Researcher: The target is GLRX1 from Hepatospora eriocheir: MTDNKEKLEINNESIKDTLVYYKEKLFTKSNKCNTEYYDMIKLKYKDIPTTFIVSKEGCPYCTKTFIIMNSNGIKYKIYDKIKDKEFSDYVKNVTSHHTFPKIFLNKTFIGGHSELTNININDFIK

The starting nanobody, numbered sequentially, is: QVQLVESGGGLVQAGGSLRLSCAASGSILSDYNVGWYRQAPGKQRELVAAILKSGSIDYADSVKGRFTLSRDNAKNTVYLQMNSLKPEDTAVYYCNVIGGSSYWGQGTQVTVSS

Modeller: All structures and outcomes here are predictions, and experiments might disagree.

Researcher: Do the nanobody mutations tyrosine 59 to phenylalanine and serine 101 to aspartate give a better predicted binder?

Modeller: No, predicted worse. In CDR2, position 59 stops brushing target Lys46; in CDR3, position 101 drifts from target Glu36 towards Met1, perhaps through charge repulsion. The pose shifts, breaking binder Asp58's salt bridge to target Lys44.

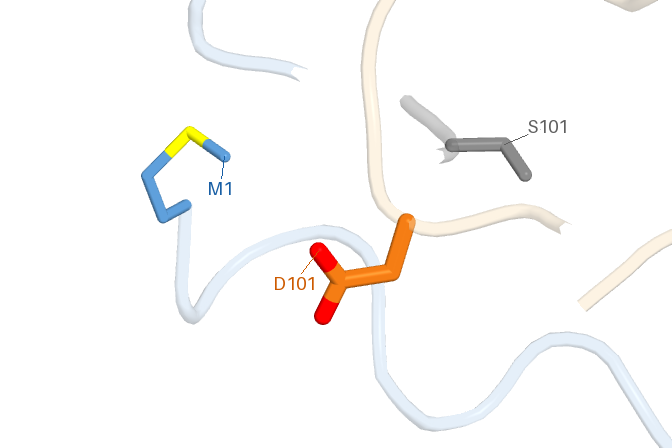
Serine 101 to aspartate near target Met1, with old side chains gray, new ones orange and target residues blue. Only one of the repeated predictions is pictured each time, with dashes for its possible hydrogen bonds; a bond that most other predictions lack is treated as absent in the text.

Researcher: Do leucine 52 to phenylalanine and tyrosine 103 to lysine compromise recognition?

Modeller: Yes, severely, with no reliable pose predicted. CDR2's Leu52 rests against target Met40, Tyr90 and Val94, where a ring may not fit. CDR3's Tyr103 has no stable contact, but its replacement could also matter.

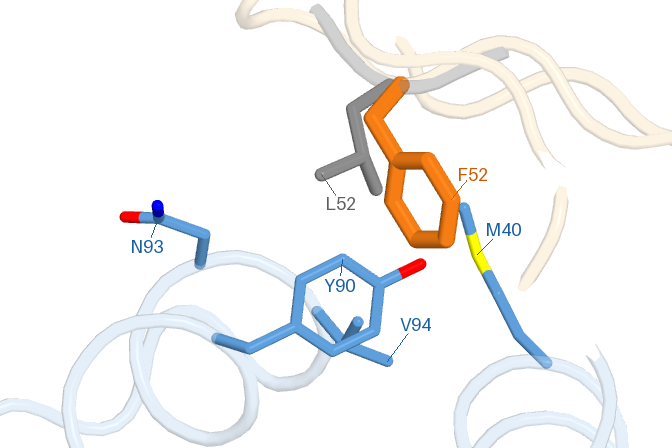
Leucine 52 to phenylalanine beside target Met40, Tyr90 and Val94.

Researcher: What do leucine 52 to tyrosine, valine 97 to tyrosine and glycine 99 to methionine do to affinity?

Modeller: They lower predicted affinity sharply, leaving the pose uncertain. All add bulk. In CDR3, Val97 only grazes target Glu36, but Gly99's backbone hydrogen-bonds to Glu36 and Tyr37, an approach a side chain might obstruct.

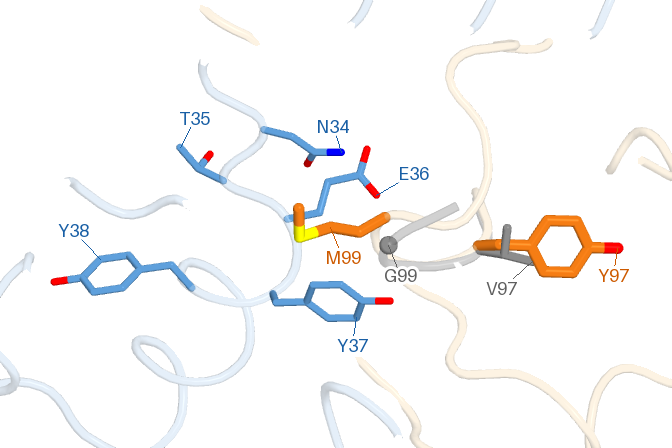
Glycine 99 to methionine and valine 97 to tyrosine near target Glu36 and Tyr37.

Researcher: Is complex formation favoured by tyrosine 32 to isoleucine, valine 97 to isoleucine and glycine 100 to tryptophan?

Modeller: Strongly disfavoured in the prediction, with no dependable pose. CDR1's Tyr32 lacks lasting contacts and the other two merely skim target Glu36, so altered loop shape may be responsible.

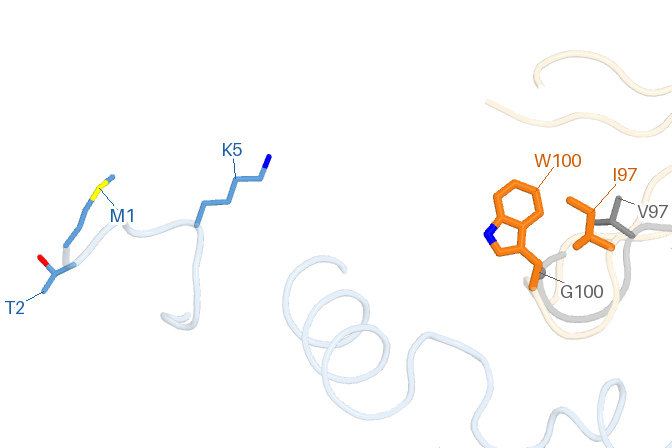
Glycine 100 to tryptophan and valine 97 to isoleucine, with target Met1, Thr2 and Lys5.

Researcher: Is the target bound less tightly after asparagine 33 to threonine and glycine 100 to aspartate?

Modeller: Yes, much less tightly, the model predicts, and the placement is uncertain. CDR1's Asn33 lies against target Met40 and hydrogen-bonds to the backbone of Asn93 and Val94. Threonine may not reach, while aspartate could repel target Glu36.

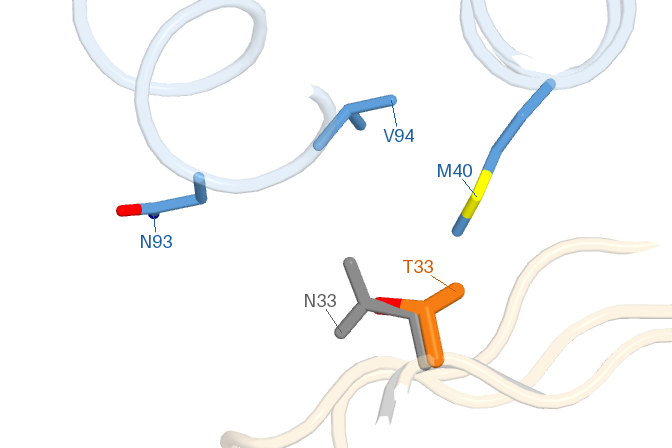
Asparagine 33 to threonine beside target Met40, Asn93 and Val94.

Researcher: Do asparagine 33 to tryptophan, glycine 99 to arginine and serine 102 to asparagine improve binding?

Modeller: No, predicted binding is far worse, without a trustworthy pose. Large side chains replace two hydrogen-bonding residues, plausibly crowding both sites. CDR3's Ser102 has no regular contact to lose.

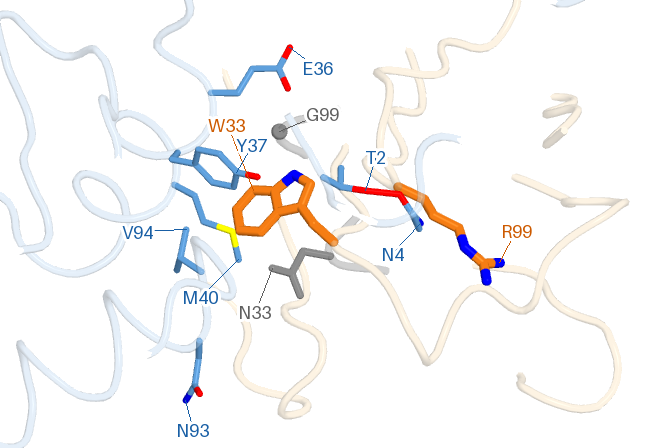
Asparagine 33 to tryptophan and glycine 99 to arginine, with target Glu36, Tyr37, Met40 and Val94.

Researcher: Do tyrosine 32 to serine and serine 56 to isoleucine make a better binder?

Modeller: No, predicted far worse, with no clear pose. Tyr32 has no steady partner and CDR2's Ser56 only brushes target Tyr90, so the contacts don't explain it.

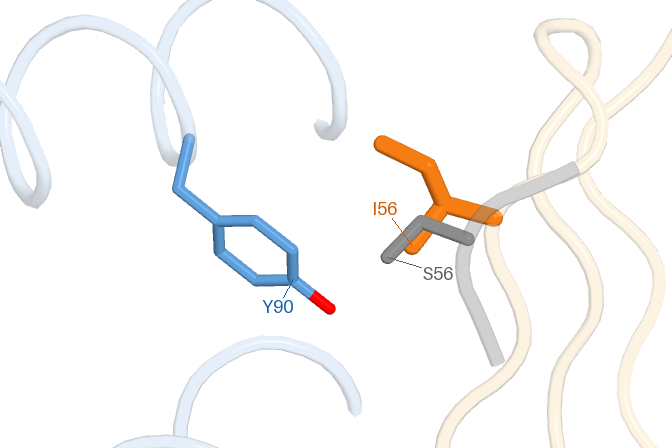
Serine 56 to isoleucine near target Tyr90.

Researcher: Do aspartate 58 to glutamate and serine 101 to aspartate compromise recognition?

Modeller: Yes, predicted recognition suffers. CDR2's Asp58 sits against target Leu43 and Lys44, salt-bridging Lys44 and hydrogen-bonding to Tyr90. Glutamate keeps the packing but neither bond, suggesting that length matters. Binder Asp101 has no stable contact, the pose moves, and binder Asn33 loses its bond to target Asn93.

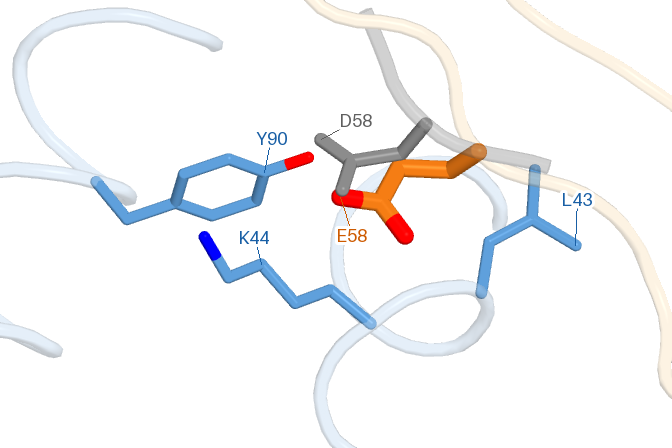
Aspartate 58 to glutamate beside target Leu43, Lys44 and Tyr90.

Researcher: What do asparagine 33 to aspartate and aspartate 58 to proline do to affinity?

Modeller: Predicted affinity falls steeply, and no convincing pose emerges. Aspartate lacks Asn33's hydrogen-bond donor, while proline cannot pair with target Lys44 and may distort the strand. Either could be responsible.

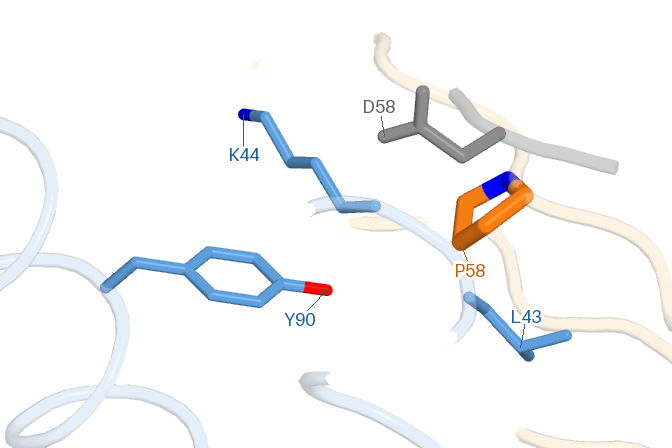
Aspartate 58 to proline beside target Leu43, Lys44 and Tyr90.

Researcher: Is complex formation favoured by valine 97 to arginine and serine 101 to tyrosine?

Modeller: Disfavoured, in the model. Despite its positive charge, Arg97 only grazes target Glu36, and Tyr101 trades that neighbour for a faint touch on Ser30. The binder repositions and loses its Asp58 salt bridge.

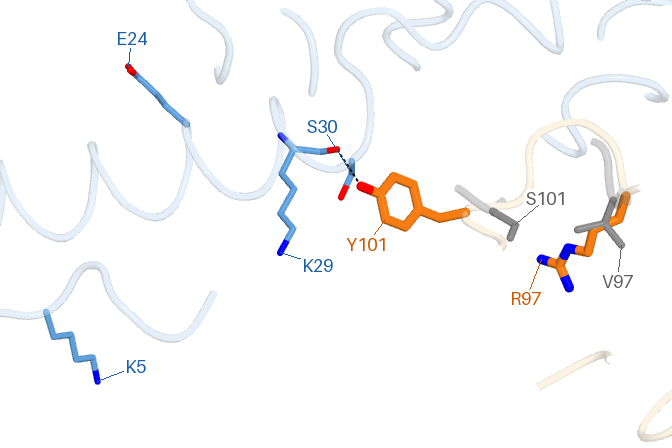
Serine 101 to tyrosine and valine 97 to arginine, with target Glu24, Lys29 and Ser30.

Researcher: Is the target bound less tightly after aspartate 31 to serine and serine 101 to glycine?

Modeller: No, about equally tightly by prediction, so the starting design stays the incumbent. CDR1's position 31 has no steady contact either way. Gly101 gains a backbone hydrogen bond to target Glu36, possibly offsetting the loss of binder Asp58's salt bridge.

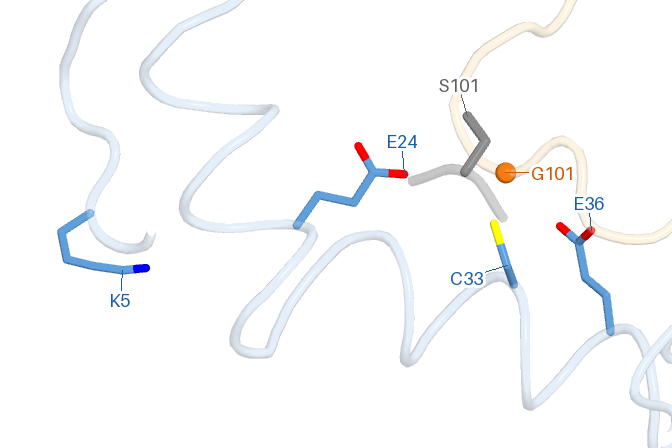
Serine 101 to glycine near target Cys33 and Glu36.

Researcher: Do glycine 100 to alanine and serine 101 to aspartate improve binding?

Modeller: No, it is predicted to bind worse. Both lose their light contact with target Glu36. In the shifted pose, binder Tyr59's backbone bonds to target Lys46 and binder Tyr103 meets target Lys23, evidently without compensating.

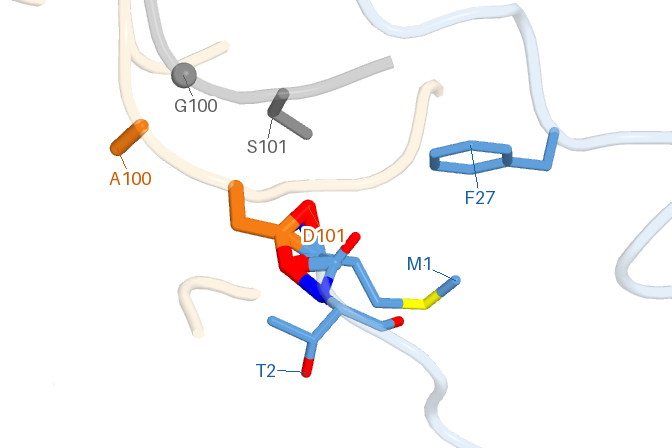
Glycine 100 to alanine and serine 101 to aspartate, with target Met1, Thr2 and Phe27.

Researcher: Do leucine 52 to alanine, lysine 53 to arginine and serine 101 to glycine make a better binder?

Modeller: Yes, predicted better, and this becomes the incumbent. Ala52 gives up leucine's packing, just brushing target Met40 and Asn93. In CDR2, Lys53 only skims target Ser96, whereas arginine, with more donors, hydrogen-bonds to it and to Asn93's backbone. Gly101 still grazes target Glu36. The smaller residue 52 may permit the accompanying pose shift, but no mutation is isolated.

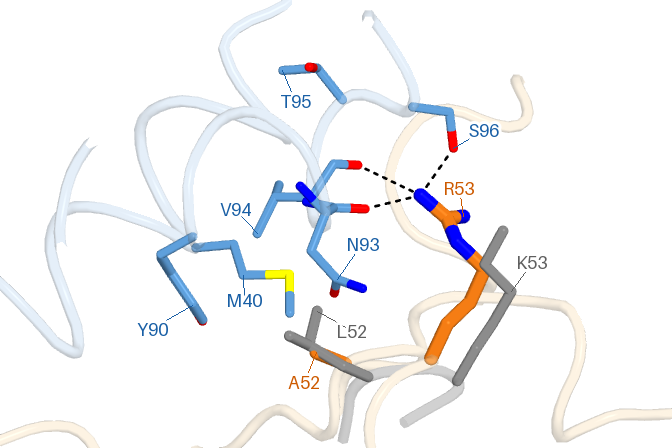
Lysine 53 to arginine and leucine 52 to alanine, with target Met40, Asn93 and Ser96.

Researcher: Do tyrosine 32 to histidine and isoleucine 98 to valine compromise recognition?

Modeller: No, predicted recognition improves, and both join the incumbent. His32 has no steady contact either, and CDR3's Val98 nestles against target Glu36, Tyr37 and Met40 just as isoleucine does. The contacts leave the gain unexplained.

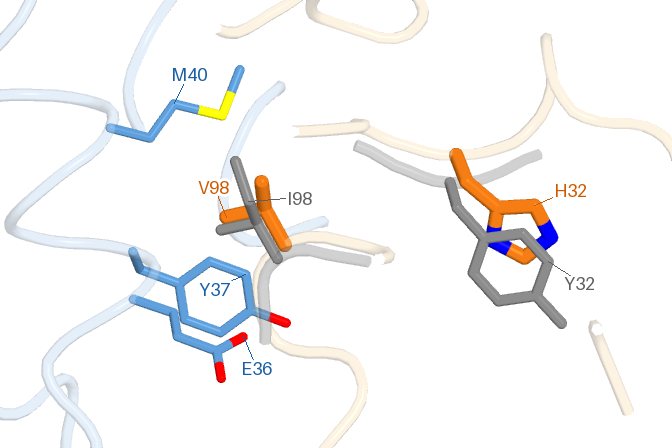
Isoleucine 98 to valine and tyrosine 32 to histidine, with target Glu36, Tyr37 and Met40.

Researcher: What do serine 54 to alanine and aspartate 58 to lysine do to affinity?

Modeller: They lower it greatly in the prediction, with no reliable pose. CDR2's Ser54 has only a glancing contact with target Asn93. The likelier cause is Lys58, which puts a like charge where the salt bridge to target Lys44 forms.

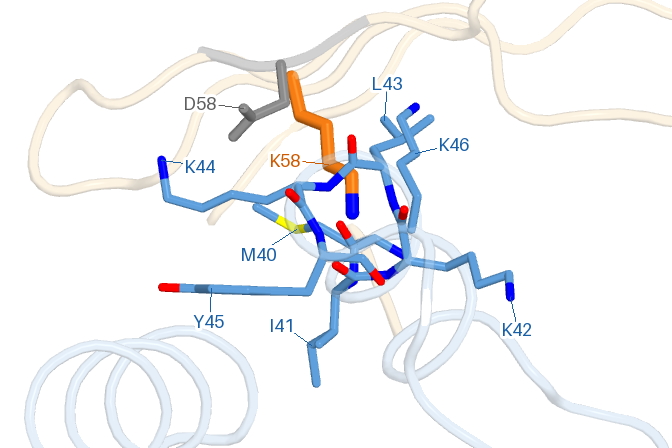
Aspartate 58 to lysine near target Leu43, Lys44 and Lys46.

Researcher: Is complex formation favoured by valine 97 to lysine, glycine 101 to histidine and serine 102 to tyrosine?

Modeller: Disfavoured, as modelled, so the incumbent stands. Lys97 still only skims target Glu36, His101 brushes Asn34 and Glu36, and Tyr102 newly grazes Ser30. Binder Asn33 regains its bond to target Asn93, so the contacts don't account for the decline.

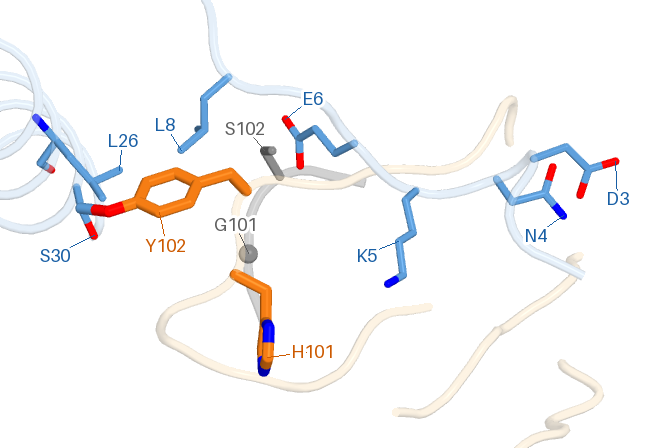
Serine 102 to tyrosine and glycine 101 to histidine, with target Lys5, Leu26 and Ser30.

Researcher: Which design is best overall?

Modeller: The incumbent, carrying His32, Ala52, Arg53, Val98 and Gly101. It has a confident modelled interface and is predicted to bind far better than the start: QVQLVESGGGLVQAGGSLRLSCAASGSILSDHNVGWYRQAPGKQRELVAAIARSGSIDYADSVKGRFTLSRDNAKNTVYLQMNSLKPEDTAVYYCNVVGGGSYWGQGTQVTVSS

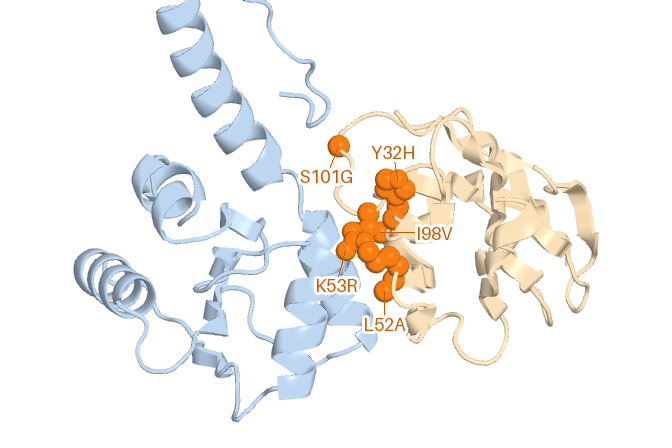
The final complex, target pale blue and binder pale orange, with changed side chains as orange spheres.

Researcher: What does this target want from a binder?

Modeller: The predictions favour compact, mostly nonpolar side chains around the target's helical Met40: binder Ala50, Val98 and framework Leu47, which also covers target Asp39 and Leu43. Polar contacts surround that patch. Binder Asn33 bonds to target Val94's backbone, and Arg53 reaches target Asn93 and Ser96. Binder Asp58 and Ser56 engage target Lys44, while framework Asp61 and Tyr59's backbone hold target Lys46. Glycines suit positions 99 to 101, with Gly99's backbone bonding to target Glu36.

The predictions discourage rings at binder position 52, replacing Asn33 or Asp58, enlarging residues 97, 99 or 100, and aspartate or bulk at 101. Every trial combines mutations, so these preferences remain inferences.